Engineer: How does a nanobody grip a site where aromatic and aliphatic side chains sit among acids and bases? It has to cover the greasy surface without stranding a charge. The target is a bacterial DUF1579 domain-containing protein.

Target sequence: MNEHRRVKPEVGSRDFDFEFGEWEVQHRTKRADGTWLEFSGTSVTRPTMDGMGNVEENRFHKPGGVTRGLALRTYDAKADLWAIWWVDGRDPHAALDPPVKGRFVEGVGTFYADNIVDGKTIRTRYIWSKITARTARWEQALSMDAGATWDTNWIMEFRRQ

Starting nanobody: QVQLVEYGGGSVQAGGYLRLSCVASGSLLLLRIVGWYRQAPGKERELVASISLDGTTKYADSVKGRFTISRDNAKNTVYLQMNSLKPEDTAVYYCAAPDRFSPPKDYWGQGTQVTVSS

Structure prediction before any mutation:
Amino acid sequence: MNEHRRVKPEVGSRDFDFEFGEWEVQHRTKRADGTWLEFSGTSVTRPTMDGMGNVEENRFHKPGGVTRGLALRTYDAKADLWAIWWVDGRDPHAALDPPVKGRFVEGVGTFYADNIVDGKTIRTRYIWSKITARTARWEQALSMDAGATWDTNWIMEFRRQ
Amino acid sequence: QVQLVEYGGGSVQAGGYLRLSCVASGSLLLLRIVGWYRQAPGKERELVASISLDGTTKYADSVKGRFTISRDNAKNTVYLQMNSLKPEDTAVYYCAAPDRFSPPKDYWGQGTQVTVSS
């Protein structure tokens, strides 16, 4: 079979189009004592690979100065899945952890990764939600019990610049 | 959840040495890169040294050749060996690290005072 159209590369390829451009971001991260630290930042996302991927640069305005991170996202049309890797600007040559993977369903993006540390599985979950032309919400949670319970520990509230 | 606690601060004369320890509650393998920072009175906090999960180290120019960072994952501890201390090294020293799986989340210790007298 030699048809260039038998793959549907566009099914979820535009799922992150809402994020393209520049954003102000309000962050909340959970401290060990259960209280939340708030800080501001910015985010800029642009497409790559003709829309089959994108790169997001974050700047975090935290006590002690500005830090940076990159998210690289790629879409696999055959699997109908996105993968998301993170690069911390403080450790730019570190080997990358396995990506979170997932997709959007009815405007909500849900992504997972598992990592084994000291024989224990740590499951990470990202959720993108509440997406409009000018706002979005992202949150992360960790599970130490294979997804039975979740500890949300980081929330990003996006406002378009 | 990880908590970081610094030990080993104190007062020494110029030319002396100190060894700081940063002990993590929980596994040090939950932290990708651990840094030692310092803040002198009236100055901004600066990175002194860092060590990645794979053992790669980085140092501020002002401490190269005098300070050595190392990590012992079995003891959940990161060390800063400070040799040939100068009065300019006087500061509160903090250890800090991003969470490996939640990178924008940082853990900070309470700090330990290092005082180097002439």

Analyst: The structures and binding effects we discuss, however plausible, are computed rather than measured. Numbering runs sequentially along each chain, with no antibody scheme. Mutations are always in the binder, and each design is built on and compared with the baseline, the best design so far.

Engineer: Take Leu29→Pro/Arg100→Gly. Leu29 in CDR1 grazes target Val117 and Asp118, while Arg100 in CDR3 forms a salt bridge with target Asp97. How does the variant stack up against the baseline?

Analyst: Far behind in predicted binding, with no reliable docking. Glycine cannot keep the salt bridge and proline restricts the backbone, so either could be responsible.

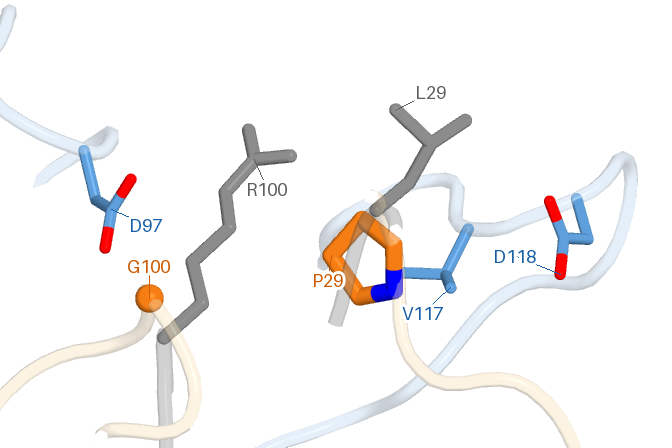
Leu29→Pro/Arg100→Gly near target Asp97, Val117 and Asp118, with old side chains gray, new ones orange and target residues blue. Each close-up shows one of several predicted models, with close polar atoms joined by dashes; only those that persist from model to model count as bonds in the text.

Engineer: Arg32→Lys/Pro103→Leu? Arg32 in CDR1 pairs with target Asp97 and hydrogen-bonds to the Ala95 backbone. Pro103 in CDR3 rests on target Trp86, and its backbone bonds to Arg90. Would dropping this design mean missing a better binder?

Analyst: No, drop it; predicted binding falls sharply, and its placement is uncertain. Lysine may not reach both of arginine's partners, and leucine may loosen a turn that proline holds.

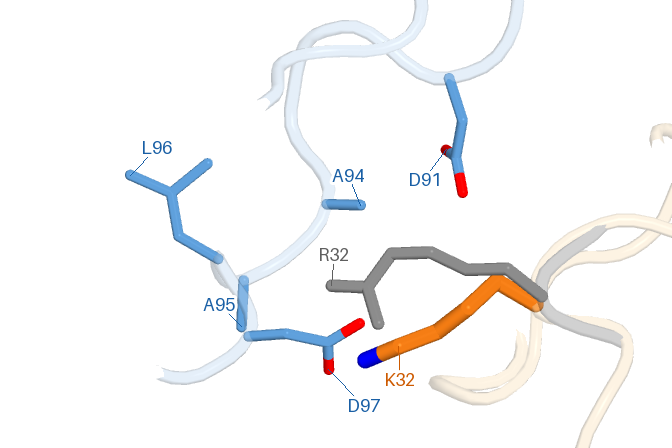
Arg32→Lys, overlaid on the earlier pose, near target Ala95 and Asp97.

Engineer: What is the effect of Arg100→Lys alone, at that salt bridge with target Asp97?

Analyst: Negative, as predicted, and no trustworthy pose emerges. Since the charge is unchanged, I infer that arginine's reach or its flat guanidinium group, which can engage both carboxylate oxygens, matters here.

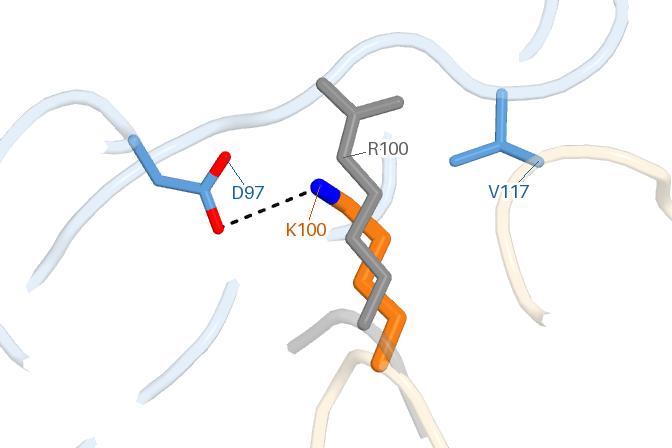
Arg100→Lys with target Asp97 and Val117.

Engineer: Leu29→Ile/Asp106→Asn changes the light contact with target Val117 and Asp118, and the CDR3 acid that bridges to target Lys62 and Arg90. How does it compare?

Analyst: It is predicted to bind far worse, without a settled position. Asparagine keeps the size but loses the charge that suits those bases. That is a plausible cause, although isoleucine's branching could also contribute.

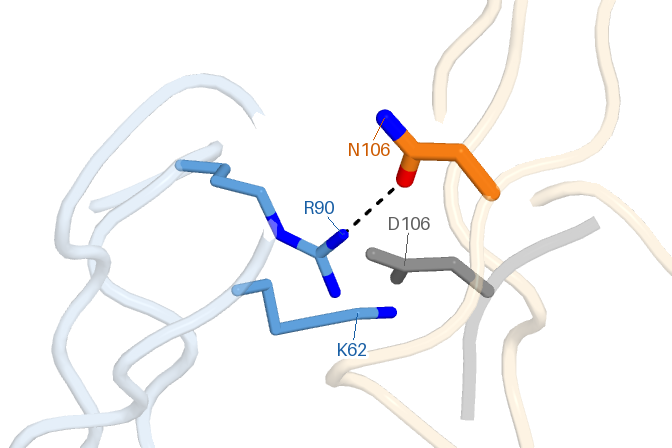
Asp106→Asn with target Lys62 and Arg90.

Engineer: In Ile33→Glu/Ser52→Gly, both old residues meet target Asp91, Ile33 from CDR1 by packing and Ser52 from CDR2 by a hydrogen bond. Would I lose a better binder by skipping it?

Analyst: No, predicted binding declines, and the docking is unresolved. Glutamate may repel that aspartate just as glycine removes the hydroxyl that bonds to it.

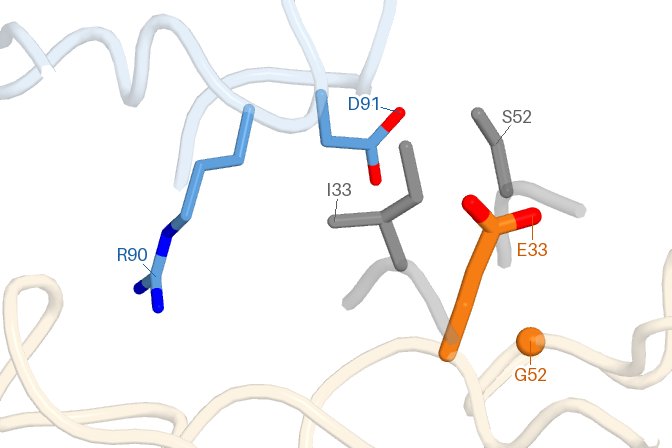
Ile33→Glu/Ser52→Gly near target Arg90 and Asp91.

Engineer: Arg100→Lys/Phe101→Pro alters the partner of target Asp97 and the CDR3 ring lying against target Asn115 and Val117. What is the effect?

Analyst: Strongly negative in the prediction, with no dependable pose. Lysine alone does less harm, which suggests that proline adds damage, by removing the ring or bending the loop.

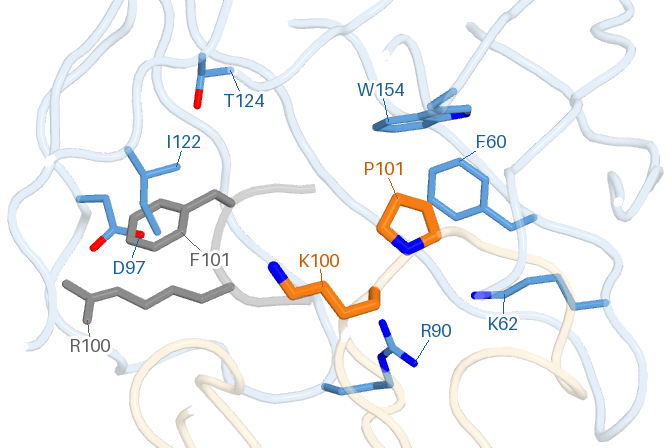
Arg100→Lys/Phe101→Pro, overlaid on the earlier pose, with target residues including Asp97, Ile122 and Trp154.

Engineer: Ser102→Met replaces a CDR3 hydroxyl that hydrogen-bonds to target Gln140. Where does it stand against the baseline?

Analyst: Ahead in predicted binding, so it becomes the baseline. Methionine lies against target Thr29, Asn153 and Trp154. Binder Pro103 gains contact with Trp154 and Pro104 with Phe39, though Lys105 loses its bond to the target's Lys30 backbone. The loop appears to settle better against the aromatic surface, and the serine bond seems dispensable.

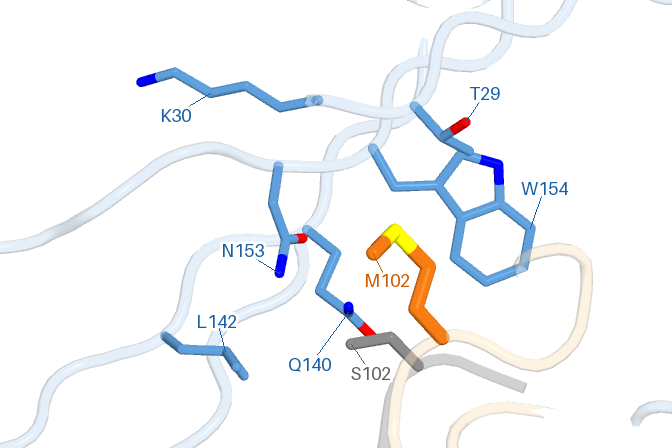
Ser102→Met with target Thr29, Gln140, Asn153 and Trp154.

Engineer: Pro98→Ile/Lys105→Gln is all in CDR3. Pro98 leans on target Arg90, and Lys105 now only brushes target Arg31. If I drop it, do I miss a better binder?

Analyst: Yes, keep it; it is predicted to bind better, and both mutations carry forward. Ile98 retains the Arg90 contact, while Gln105 lightly meets target Thr29 and Lys62. Binder Asp54 gains a hydrogen bond to the target's Ala95 backbone and Arg100 one to Asn115, but Asp106 loses its bridge to Arg90. Removing a positive charge near target bases may help, though neither mutation is isolated.

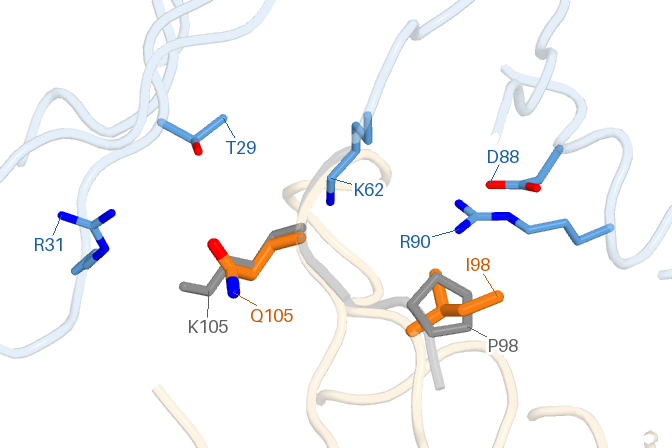
Pro98→Ile/Lys105→Gln near target Thr29, Arg31, Lys62 and Arg90.

Engineer: Consider Arg32→Lys/Phe101→Leu. Arg32 bridges to target Asp97. Phe101 now sits among target Asn115, Val117, Ile122 and Leu142, with its backbone bonded to Gln140. The effect, briefly?

Analyst: Very negative, by prediction, and the binder cannot be placed with confidence. Both swaps look conservative, but leucine may underfill the hydrophobic patch and lysine may pair less well with the acid.

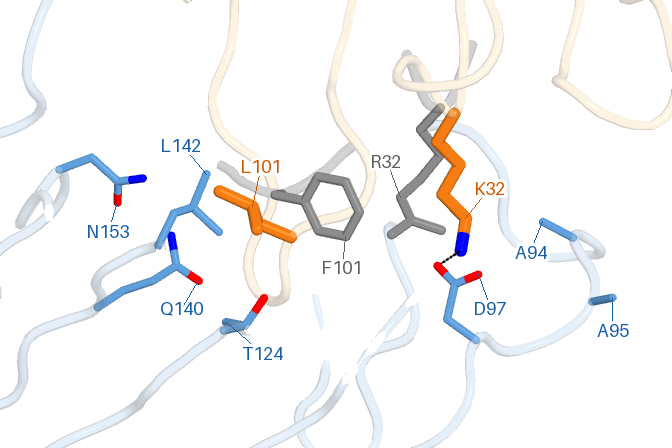
Arg32→Lys/Phe101→Leu near target Asp97, Gln140 and Leu142.

Engineer: Phe101→Asn/Pro104→Ile changes that same ring and the CDR3 proline nestled against target Phe39, Phe60 and Trp154, whose backbone bonds to Lys62. How does it stack up?

Analyst: Far behind in computed binding, with no credible pose to inspect. Asparagine is a polar match for a largely greasy patch, and isoleucine lacks proline's backbone constraint. Either might unseat the loop.

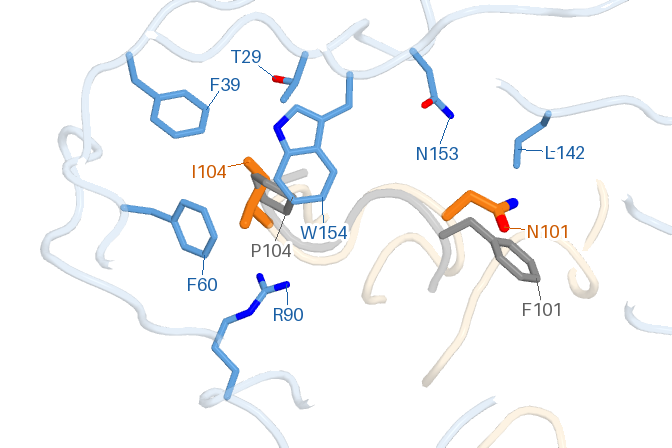
Phe101→Asn/Pro104→Ile with target Phe39, Phe60, Leu142 and Trp154.

Engineer: In Met102→Gly/Tyr107→Leu, the methionine contacts target Thr29, Asn153 and Trp154, while Tyr107 in CDR3 has no steady partner. Would leaving it out cost me a better binder?

Analyst: Yes, predicted binding improves, and this is the new baseline. Gly102 only skims target Gln140 and Asn153, and Leu107 makes no lasting contact. Binder Ser27 and Leu29 now rest on target Asp118, and Pro103 exchanges Trp86 for Thr29. The hydrogen bonds recently gained by Asp54 and Arg100 disappear. Methionine's bulk is evidently not required. Perhaps both it and glycine let the loop sit better than serine does, but Leu107 may contribute too.

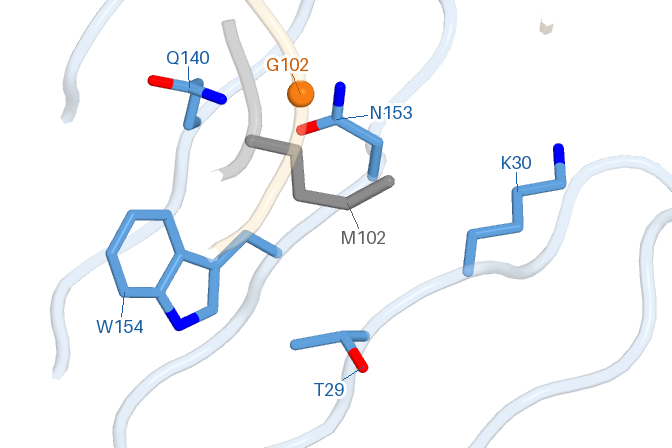
Met102→Gly with target Thr29, Gln140, Asn153 and Trp154.

Engineer: Asp54→Glu lengthens a CDR2 acid that now has no stable target contact. Its effect?

Analyst: Neutral, in the prediction, so the baseline stays. Glutamate comes close to the like charge of target Asp91, apparently at little cost.

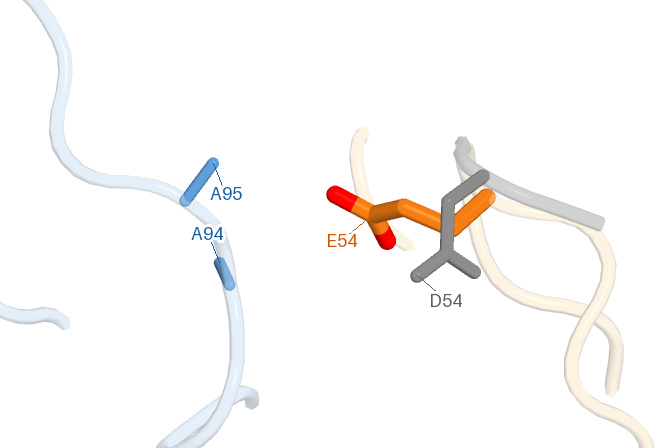
Asp54→Glu near target Ala94 and Ala95.

Engineer: Thr56→Ile/Thr57→Ile changes two CDR2 residues without steady target contacts. How does that compare?

Analyst: Roughly level in predicted binding, and it is not carried forward. Neither isoleucine engages the target, so the added hydrophobic surface presumably has nothing to cover.

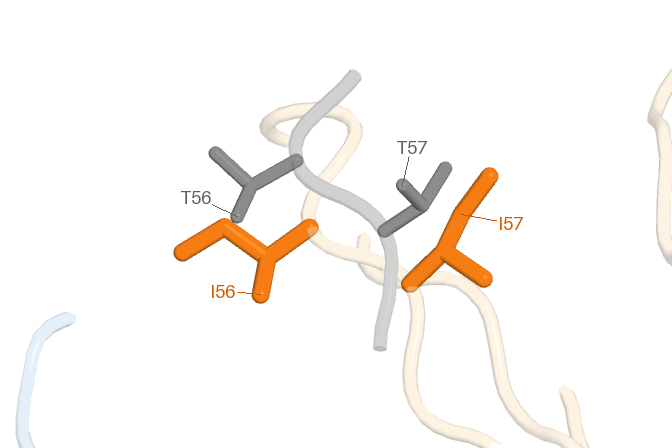
Thr56→Ile/Thr57→Ile, with no target residue close enough to draw.

Engineer: Now Pro103→Met/Pro104→Phe. Pro103 lies on target Thr29, Asn153 and Trp154. Pro104 meets target Phe60 and Trp154, with backbone bonds to Lys62 and Arg90. Would dropping it mean missing a better binder?

Analyst: No, expected binding drops steeply. Met103 reaches target Trp86 and Trp154, but Phe104 merely grazes Thr29, Lys62 and Arg90, without those backbone bonds. Binder Ser27 loses target Asp118, and Gln105 its bond to Thr29. The prolines probably supply a shape that larger hydrophobic residues do not reproduce.

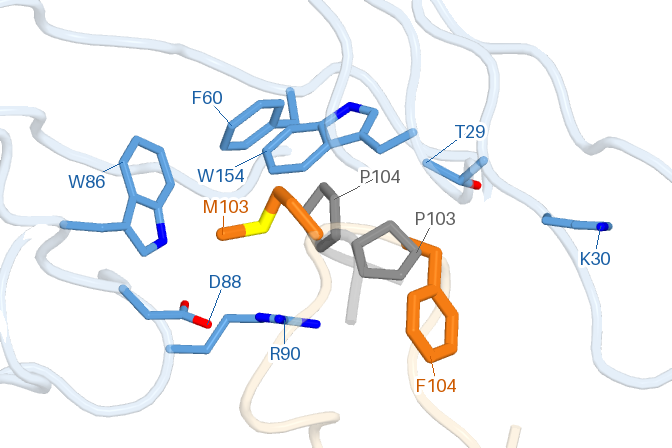
Pro103→Met/Pro104→Phe near target Phe60, Trp86, Arg90 and Trp154.

Engineer: Arg32→Tyr/Arg100→His replaces both arginines that bridge to target Asp97. What is the effect?

Analyst: Strongly negative for predicted binding. Tyr32 finds no steady partner, while His100 touches and hydrogen-bonds to Asp97. Binder Ser27 and Leu29 leave target Asp118, and new contacts from Val2, Leu30 and Leu31 do not compensate. A hydrogen bond seems a poor substitute for the charge pairing.

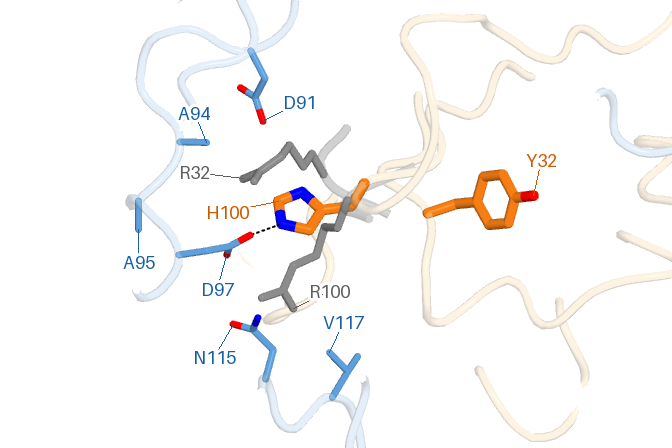
Arg32→Tyr/Arg100→His with target Ala95, Asp97 and Asn115.

Engineer: Arg32→Trp/Gln105→Leu again changes a partner of target Asp97. Gln105 currently hydrogen-bonds to target Thr29 and the Lys30 backbone, touches Leu37, and bonds to Arg90 through its own backbone. Ahead or behind?

Analyst: Behind, as modelled. Trp32 lies against target Ala94 and Asp97. Leu105 meets target Thr29, Arg31 and Phe39 and keeps the Arg90 bond, though Pro104 loses its own. Binder Phe101 gains a backbone bond to target Asn153. Both mutations trade polar pairing for packing, which likely does not repay the loss.

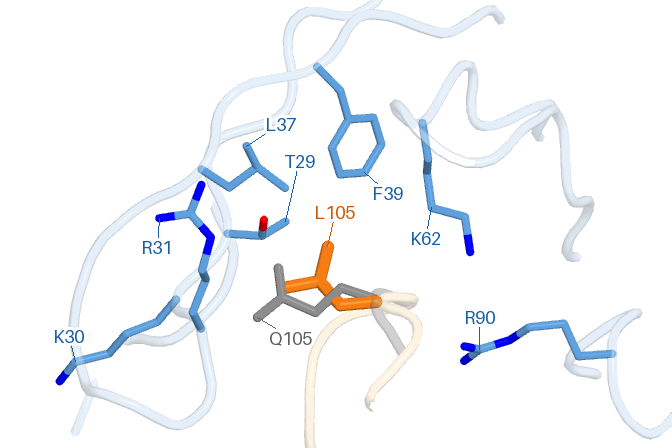
Gln105→Leu with target Thr29, Lys30, Arg31 and Phe39.

Engineer: With Leu29→His/Pro103→His, the leucine rests on target Asp118 and the proline on target Thr29, Asn153 and Trp154. Do I miss a better binder by setting it aside?

Analyst: No, computed binding weakens. His29 bonds to target Asp118 and touches Val117. His103 makes hydrogen bonds involving target Lys30, Asn153 and Arg90, but leaves Trp154. Binder Phe101 also loses target Val117, and Gln105 its Lys30 bond. Despite some added packing by Arg32 and Pro104, the new bonds may not offset the disturbed hydrophobic fit.

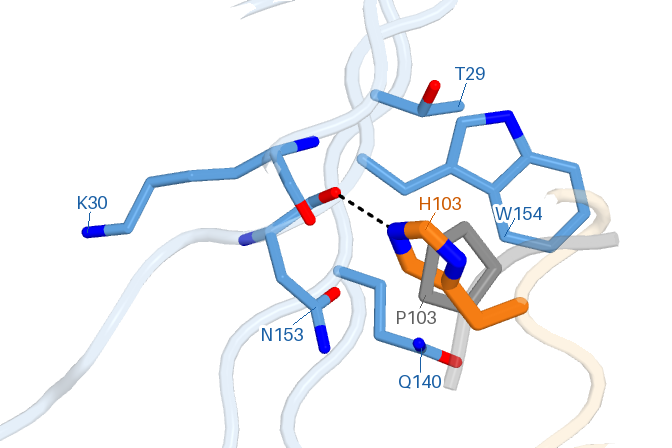
Pro103→His with target Thr29, Lys30, Asn153 and Trp154.

Engineer: Leu30→Asn/Pro103→Lys changes that proline and a CDR1 leucine lying against target Val117. In a word?

Analyst: Negative, the prediction says. Asn30 only brushes target Val117 and Ile122. Lys103 stretches across target Trp86, Trp138, Trp154 and Met156, with a backbone bond to Gln140, while binder Gln105 loses its bond to Thr29. A charge among nonpolar residues, a looser turn or the missing leucine could each explain it.

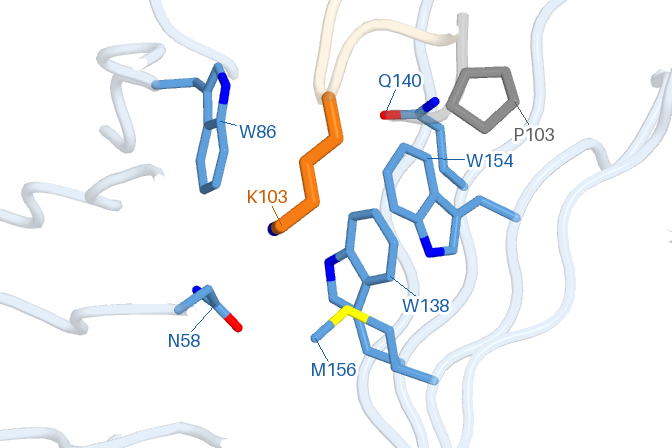
Pro103→Lys, with the old binder overlaid on the new pose, near target Trp86, Trp138, Trp154 and Met156.

Engineer: Which design is best overall?

Analyst: The one carrying Pro98→Ile/Ser102→Gly/Lys105→Gln/Tyr107→Leu. It is predicted to bind far better than the start, although confidence in its interface is only moderate.

Final sequence: QVQLVEYGGGSVQAGGYLRLSCVASGSLLLLRIVGWYRQAPGKERELVASISLDGTTKYADSVKGRFTISRDNAKNTVYLQMNSLKPEDTAVYYCAAIDRFGPPQDLWGQGTQVTVSS

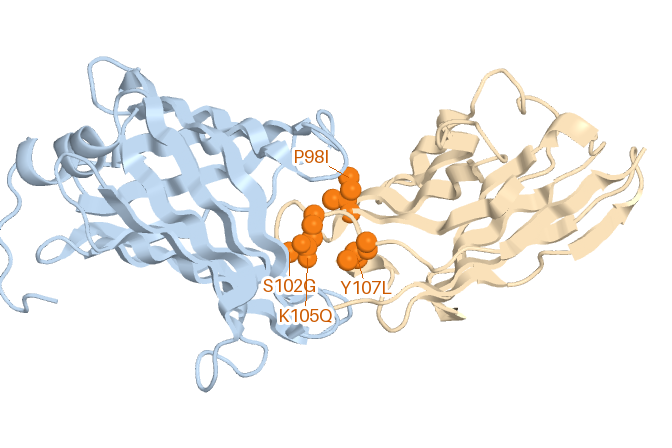
The final complex, with the target pale blue, the binder pale orange and side chains that differ from the start as orange spheres.

Engineer: So what does this target want from a binder?

Analyst: The predictions favor a shaped CDR3 with well-placed polar partners around it. They favor arginine at binder positions 32 and 100 for target Asp97, and an acid at 106 for target Arg90. Phe101 suits the patch of target Val117, Ile122 and Leu142, while Pro103 and Pro104 fit against target Trp154 and its neighbors. Neutral, polar Gln105 serves target Thr29 and the Lys30 backbone. Ile98 rests on target Arg90, and binder Ser27, Leu29 and Leu30 cover target Val117 and Asp118. Position 102 accepts methionine or glycine, and the CDR2 changes at 54, 56 and 57 make little difference.

Most of these preferences come from paired mutations, so they remain inferences. The predictions argue against swapping the arginines, even for lysine, shrinking Phe101, replacing the prolines at 103 and 104, neutralizing Asp106, or putting an acid at 33 beside target Asp91.